Reshaping a minibinder against shikimate kinase

The binder, a three-helix protein of 67 residues, covers a largely helical surface of bacterial shikimate kinase, where hydrophobic side chains lie among arginines and acidic residues. Every structure and every verdict on binding here comes from computation, with nothing measured.

Target sequence: MWLSRKPGAIFLIGFMGAGKTTVGRILAREIGAGFVDLDEVIERECGVSISEIFARFGEDYFRDLETRSLGSVDTDKVMVIATGGGVVLREENWSIMRQRGVTVYLRASPEVLYMRVRNSSFRPLLNVKNPKERLFELLSQRASLYERADLIIDTDSISPYDVAEEIIRRLSLRG

Starting binder: SDEEYKKELEKAQKIAEAAYNSGSISKEDFRIIKDTVEEAKKLMAKGISEEVQDLVVIASQFPGLLI

Predicted starting complex, target first:
């Protein structure tokens, strides 16, 4: 049982469109845990959007805020933490997440991620191939970083409620 | 809507420029994002909405590698 000690946190990692915030809120509610979205914590503390942080202070500044926020979330009560897609880019962030809890990768294929963000009944345009192809390349390259997670949940064909239930089952969160 | 698309395109361009300046994305990837944003704005001016939706999604998902 790899939850033999009460974890401080359950970190949801994965790319935009993976459902981290939606699944995280459901999971937290079902197990009586707290919930935070780390990007929202950063924005609230800075008083500006993350895009403005990048534009005015640069990516490294944002990474420092992200690392600090990962270490500072109060976990006296179990906390489900939705993280940004780039949280996996720093080895220090991995050390913090593994020390404070368990990591759960919400895995989805590039096609499913694209369609979830598109939130649309429209057919994909045939002539948008070059930037879409490059995006899918990058998504595929990043999968290996996320696959370091303690738990991997394939989400392509199941609802956010089913994803939360699978996490509960795999982590034995109800006993 | 055109206003939501403009917000997403502006966000994507800001993040991409910062990421290029920090070395997190290549010059070619930054050019792809910039060209995508510019093409979306051009099509919006022409009232062509289906291609714009895809371009906005593509432009917004590049920052998702970082955020």
């Amino acid at each position: 049982m790899w939850l033999s000690r009460k974890p401080g946190a359950i970190f949801l990692i994965g790319f935009m469109g993976a459902g981290k915030t939606t699944v995280g809120r459901i999971l937290a509610r079902e197990i009586g845990a707290g919930f935070v979205d780390l990007d929202e914590v950063i924005e609230r503390e800075c008083g500006v959007s993350i895009s403005e942080i990048f534009a005015r202070f640069g990516e490294d500044y944002f990474r420092d805020l992200e690392t600090r926020s990962l270490g500072s979330v109060d976990t006296d009560k179990v906390m489900v933490i939705a993280t940004g897609g780039g949280v996996v880019l720093r080895e220090e962030n991995w050390s913090i997440m593994r020390q404070r809890g368990v990591t759960v990768y919400l895995r989805a294929s590039p096609e499913v991620l694209y369609m979830r963000v598109r939130n649309s009944s429209f057919r994909p345009l045939l002539n948008v191939k070059n930037p879409k192809e490059r995006l899918f390349e990058l998504l595929s390259q990043r999968a290996s970083l996320y696959e370091r997670a303690d738990l991997i949940i394939d989400t392509d064909s199941i609802s956010p409620y089913d994803v939360a239930e699978e996490i509960i089952r795999r982590l034995s969160l109800r006993g | 809507s055109d206003e939501e698309y403009k917000k997403e395109l502006e966000k994507a361009q800001k993040i991409a420029e910062a990421a290029y300046n920090s070395g997190s994305i290549s010059k070619e990837d930054f050019r792809i994002i910039k060209d995508t944003v510019e093409e979306a704005k051009k099509l919006m001016a022409k009232g062509i909405s289906e291609e714009v939706q895809d371009l906005v999604v593509i432009a917004s998902q590049f920052p998702g590698l970082l955020i």

Each step makes one or two swaps in the baseline, the best design up to that point.

Step 1. E50K appears detrimental to predicted binding. Binder E50, in helix 3, has no lasting contact with the target, and the variant cannot be placed reliably, so the contacts do not explain the cost of reversing this charge. The starting design remains the baseline.

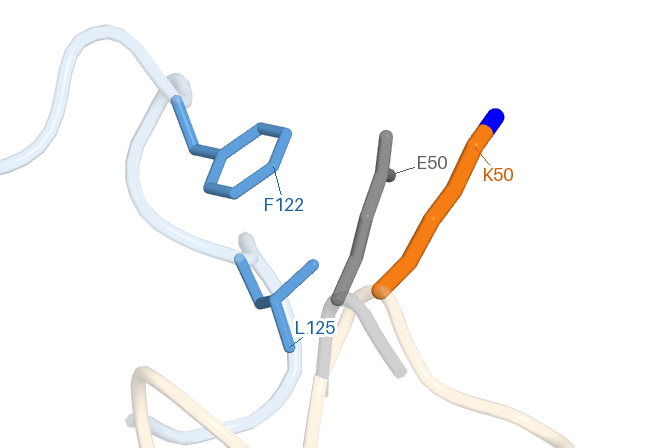
E50K laid onto the earlier pose near target F122 and L125, with the old side chain gray, the new one orange and target residues blue. Only one of the repeated predictions is pictured each time, with dashes for its possible hydrogen bonds; the description keeps to bonds found in a majority of the models.

Step 2. Relative to the baseline, D29W is predicted to disfavor complex formation. Binder D29, in helix 2, forms a salt bridge with target R134, which a bulky, neutral tryptophan cannot reproduce. The variant's placement is uncertain, and the swap is dropped.

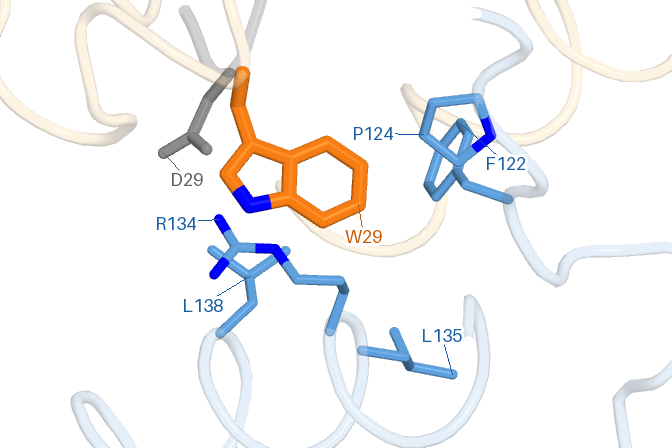
D29W near target F122, P124, R134, L135 and L138.

Step 3. With D29P, modelled engagement of the target wanes. Again no trustworthy arrangement emerges, and the aspartate stays. Proline may disturb the helix, but both replacements remove the charge facing target R134, which suggests a shared cause.

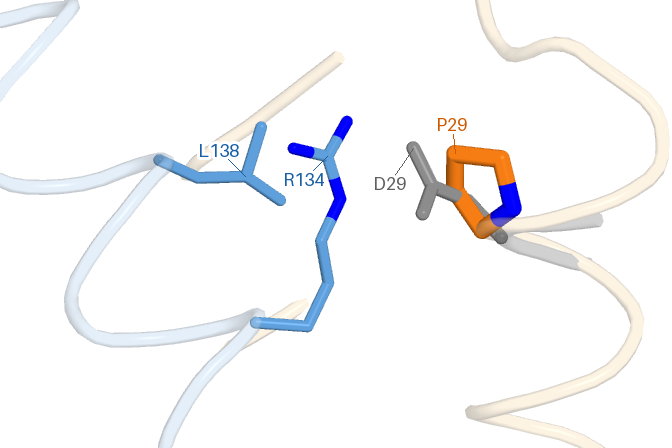
D29P laid onto the earlier pose near target R134 and L138.

Step 4. E51V with I67V is predicted to bind worse than the baseline. Binder E51 rests against target L125, while the terminal I67 touches target I50 and F54 and forms a backbone hydrogen bond with G85. Valine shortens both side chains, but the new complex is too uncertain to apportion blame. Neither swap is kept.

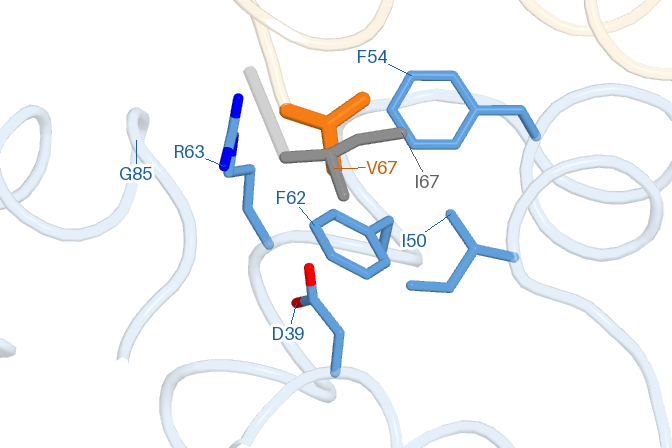
I67V near target D39, I50, F54, F62, R63 and G85.

Step 5. Q61K with L66H appears detrimental to computed binding. In helix 3, binder Q61 lies among target M16, V117 and L135 and hydrogen-bonds to the L113 backbone, while binder L66 bonds to target R63 through its backbone. A charge in the greasy surroundings of position 61 could be costly, though the swaps are not separated and the variant has no dependable placement. Both are discarded.

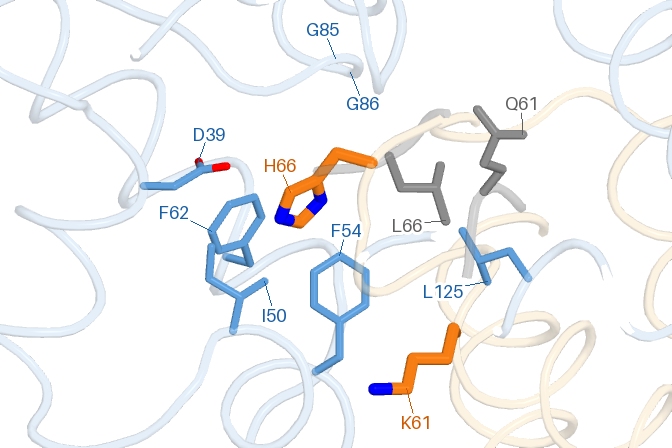
L66H and Q61K with target D39, I50, F54, F62, G85, G86 and L125.

Step 6. Against the baseline, S22Y with Q61M is predicted to favor complex formation by a large margin. In helix 1, binder S22 hydrogen-bonds to target E59; tyrosine instead lies against E59 and D60 and bonds to D60. Binder M61 gives up glutamine's hydrogen bond and M16 contact, and nestles among target L113, Y114, V117 and L135. A flexible, nonpolar side chain plausibly suits that pocket, although either swap could supply the gain. The pair becomes the baseline.

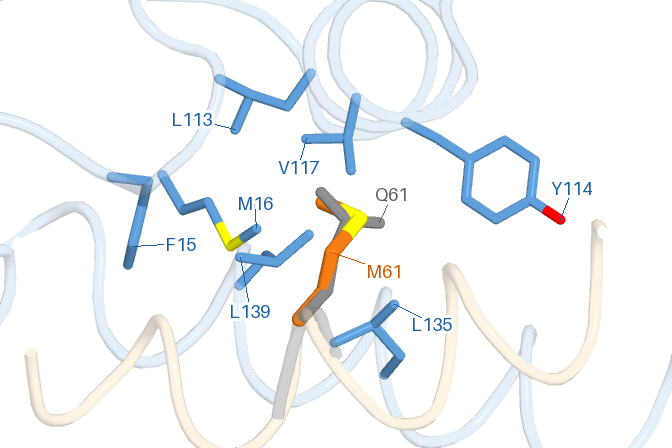
Q61M among target F15, M16, L113, Y114, V117, L135 and L139.

Step 7. Predicted engagement weakens with G64V. Binder G64, in helix 3, only grazes target M16 and G85, and valine finds no stable partner. In helix 1, binder K14 loses target E52 and A55, and Y22 trades E59 for G58. The branched side chain may shift the binder without adding anything, and glycine stays.

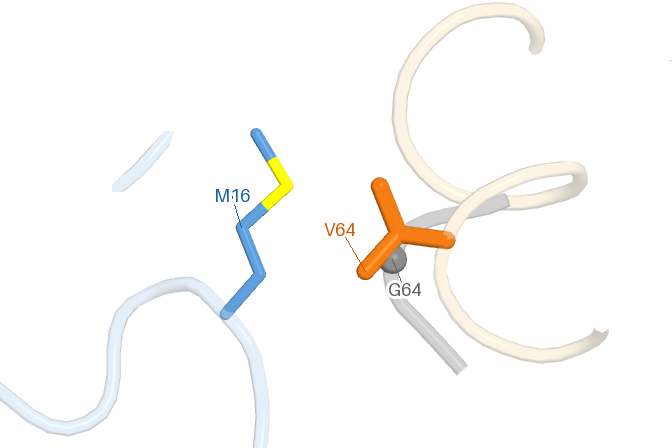
G64V near target M16.

Step 8. L66Q comes out worse than the baseline in the prediction. Glutamine keeps the backbone bond to target R63, touches F54 and adds hydrogen bonds to E59 and R142, while binder E50 picks up target L126. These additions do not explain the decline, a reminder that extra contacts need not improve a design. Leucine stays.

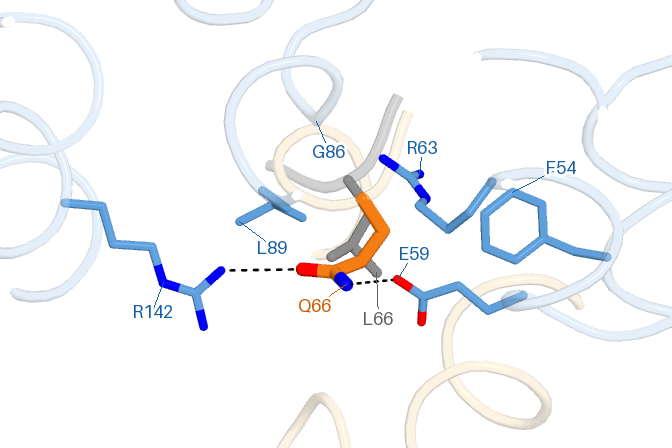
L66Q near target F54, E59, R63, G86, L89 and R142.

Step 9. S60T appears beneficial to predicted binding. Both serine and threonine at this helix 3 position only brush target M16 and V117. The added methyl group may fit those nonpolar neighbors, but the contacts show no clear change. T60 joins the baseline.

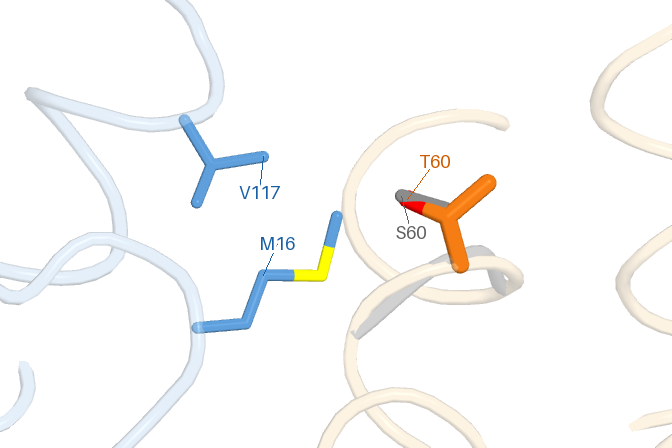
S60T beside target M16 and V117.

Step 10. Relative to the baseline, A19M with I58S strongly disfavors modelled complex formation. Binder I58, in helix 3, spans target Y114, V128, P131 and K132, whereas serine retains only P131. Position 19 goes from skimming target E59 to leaning on F54. Smaller gains by binder T36 and D54 accompany the loss of the bridge from binder K14 to target E52. Stripping away isoleucine's hydrophobic bulk is the likelier cause, though it is not tested alone. Both swaps are dropped.

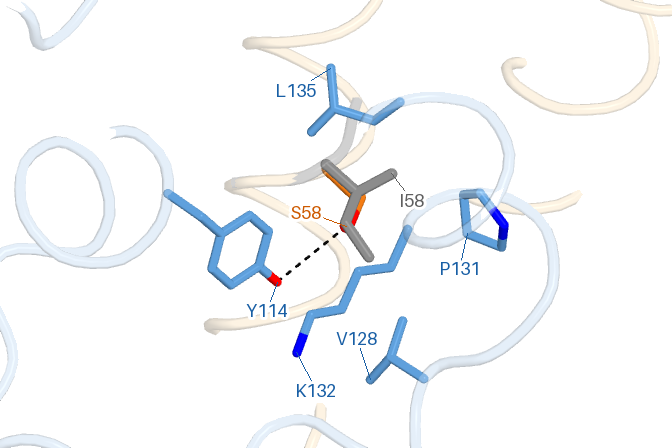
I58S among target Y114, V128, P131, K132 and L135.

Step 11. With K11E and P63K together, computed engagement intensifies. Binder position 11 touches target S51 before and after, and position 63 has no regular partner in either form. The backbones of binder L65 and I67 gain hydrogen bonds to target R142 and R63, respectively, while binder K14 loses target E52 and A55, and binder F62 loses R134. Removing proline may let the end of helix 3 settle, but the credit cannot be divided. Both swaps enter the baseline.

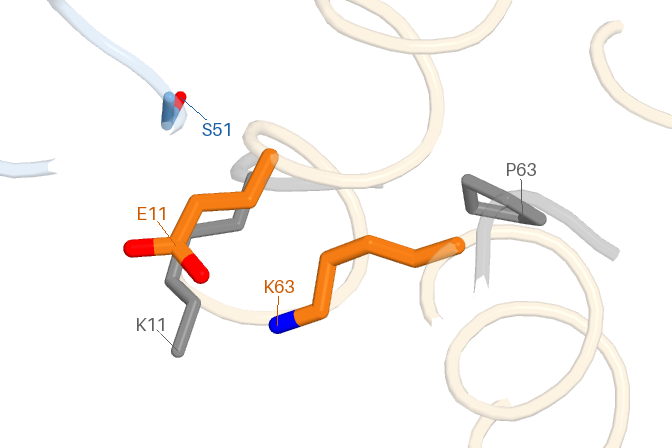
K11E and P63K, with target S51.

Step 12. E50L with L55M is predicted to bind worse than the baseline. Binder E50 by now forms a salt bridge with target R123, which leucine hardly reaches. Binder position 55 meets target V128 with either side chain, while binder D54 exchanges V128 for L126. The lost charge pair is a plausible cause, consistent with step 1, and neither swap is kept.

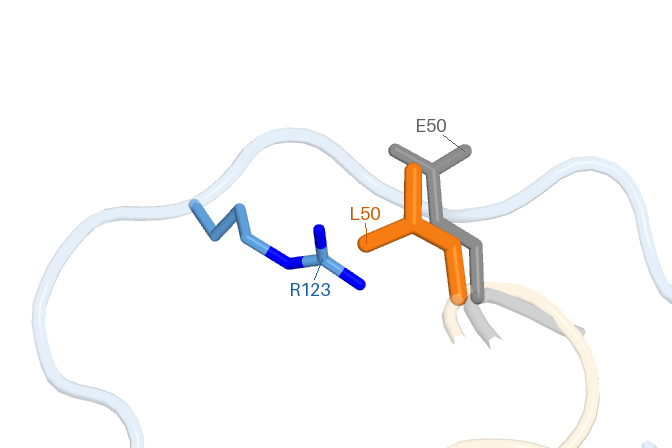
E50L near target R123.

Step 13. Y22K appears inconsequential for predicted binding. Tyrosine's contact with target E59 and D60 gives way to salt bridges with both, and binder A18 loses target F54 amid small gains elsewhere. This acidic edge seems to accept either a ring or a positive charge. The baseline keeps tyrosine.

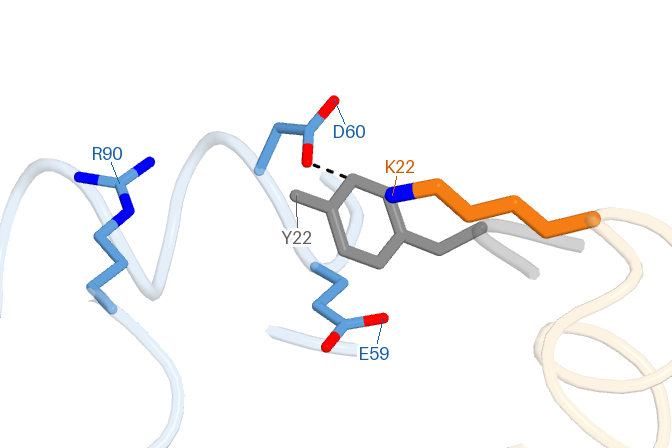
Y22K near target E59, D60 and R90.

Step 14. Compared with the baseline, D54E with I67L leaves predicted complex formation about the same. Binder E54 preserves aspartate's hydrogen bond to target Y114 and salt bridge with R118, but loses L125 and V128. Binder L67 keeps target I50 and R63 and trades target F62 for F54, which binder A19 also reaches. The swaps may each be neutral or may cancel, and the baseline stands.

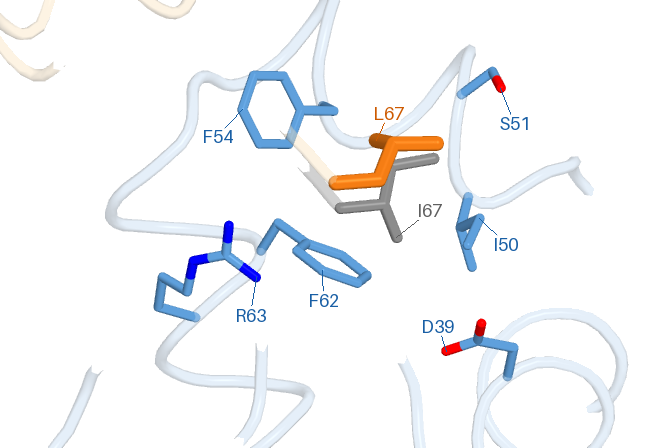
I67L near target D39, I50, S51, F54, F62 and R63.

Step 15. With E51Q and M61Y, modelled engagement falls sharply. Binder E51 now hydrogen-bonds to target N127, and glutamine makes only glancing contact. Binder Y61 keeps methionine's pocket partners and adds target M16 and a bond to the L113 backbone, yet binder D54 loses V128 and I58 loses Y114. The rigid ring may prop helix 3 away, or the lost N127 bond may matter. Both swaps are discarded.

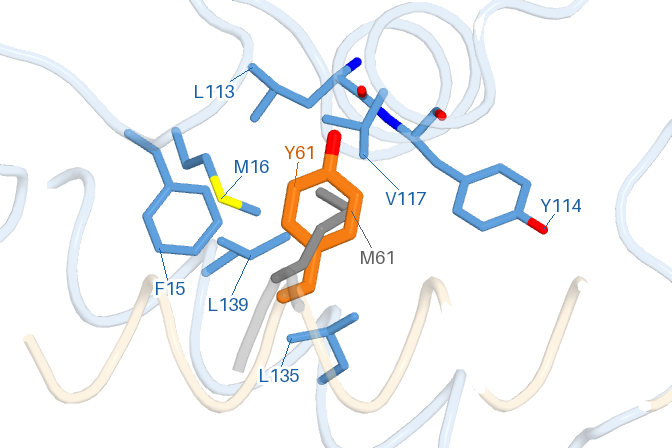
M61Y among target F15, M16, L113, Y114, V117, L135 and L139.

Step 16. I67L alone is predicted to bind better than the baseline. The terminal residue again moves from target F62 to F54 while holding I50 and R63; binder A19 gains target F54, and binder E11 lets go of S51. Leucine's shape probably fits this patch better, and the comparison with step 14 suggests that D54E offsets the benefit. L67 joins the baseline.

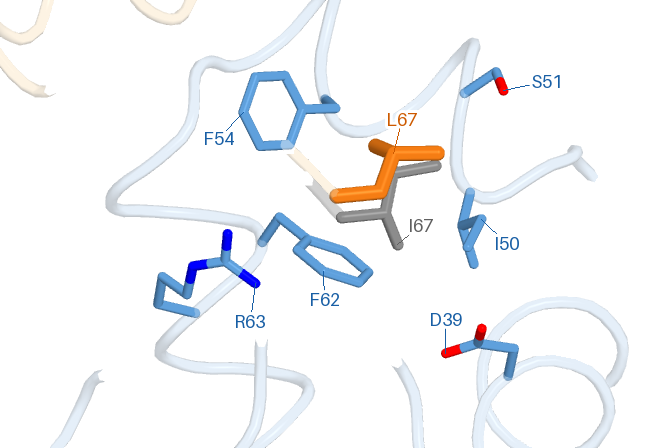
I67L with target D39, I50, S51, F54, F62 and R63.

Step 17. F62L with G64W appears to make little difference to computed binding. Binder position 62 keeps target L135 but loses L138, while tryptophan spreads over target F15, M16 and V117. Binder I58 and L65 gain target L135 and L139, respectively, and T60 loses M16. Gains and losses may balance, and bulk at position 64 is evidently not ruled out. The baseline is unchanged.

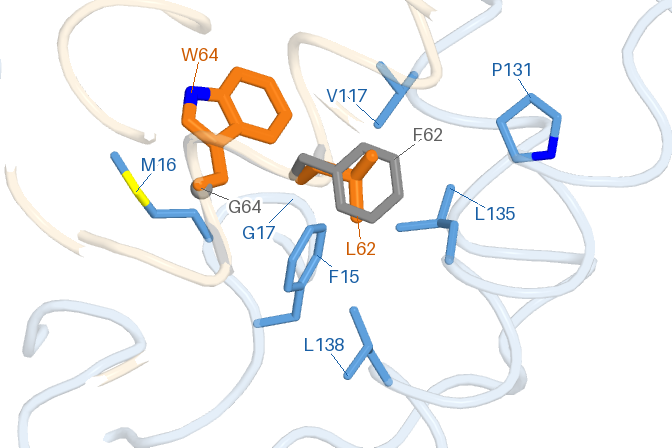
G64W and F62L near target F15, M16, G17, V117, P131, L135 and L138.

Step 18. Relative to the baseline, A19F is predicted to disfavor complex formation. Phenylalanine keeps alanine's contact with target F54 and adds E59, but binder A18 loses F54 and Y22 leaves E59 and D60 for G58. Despite new contacts from binder K14 and Q53, the ring seems to crowd out its neighbors. Alanine stays.

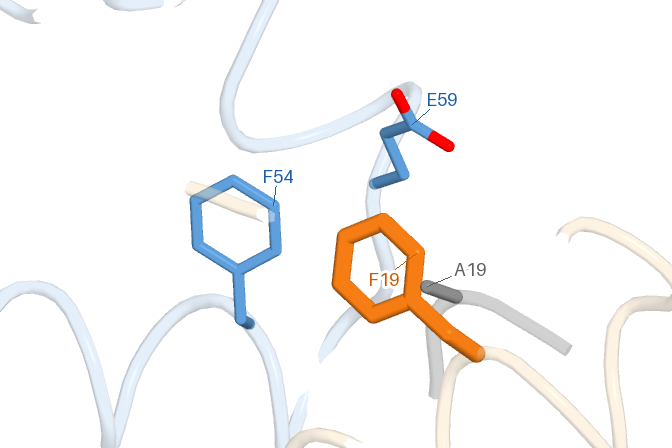
A19F beside target F54 and E59.

The best design is the baseline from step 16, carrying K11E, S22Y, S60T, Q61M, P63K and I67L. It is predicted to bind far better than the start, with a confidently modelled interface.

Final binder: SDEEYKKELEEAQKIAEAAYNYGSISKEDFRIIKDTVEEAKKLMAKGISEEVQDLVVIATMFKGLLL

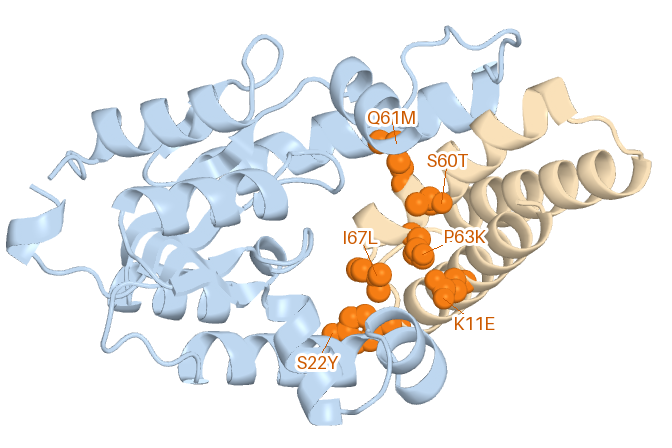
The final complex, with the target pale blue, the binder pale orange and side chains that differ from the start as orange spheres.

For this target, the predictions favor a nonpolar face on binder helix 3: V57 and I58 over target Y114 and its neighbors, flexible M61 in the pocket of target L113, Y114, V117 and L135, and F62 and L65 against target L138. Threonine is preferred to serine at binder position 60. A second patch, around target F54, takes binder I15, small alanines at 18 and 19, and leucine at 67.

Around these patches, the predictions favor acidic binder residues facing target arginines, D29 with R134 and D54 with R118, along with retaining E50. Tyrosine or lysine at binder position 22 suits target E59 and D60, and the binder's last few residues offer backbone hydrogen bonds to target R63 and R142. Swaps to avoid are tryptophan or proline at 29, lysine at 50, phenylalanine at 19, valine at 64 and glutamine at 66. Serine at 58 and lysine or tyrosine at 61 also look unfavorable, though each is seen only alongside another swap.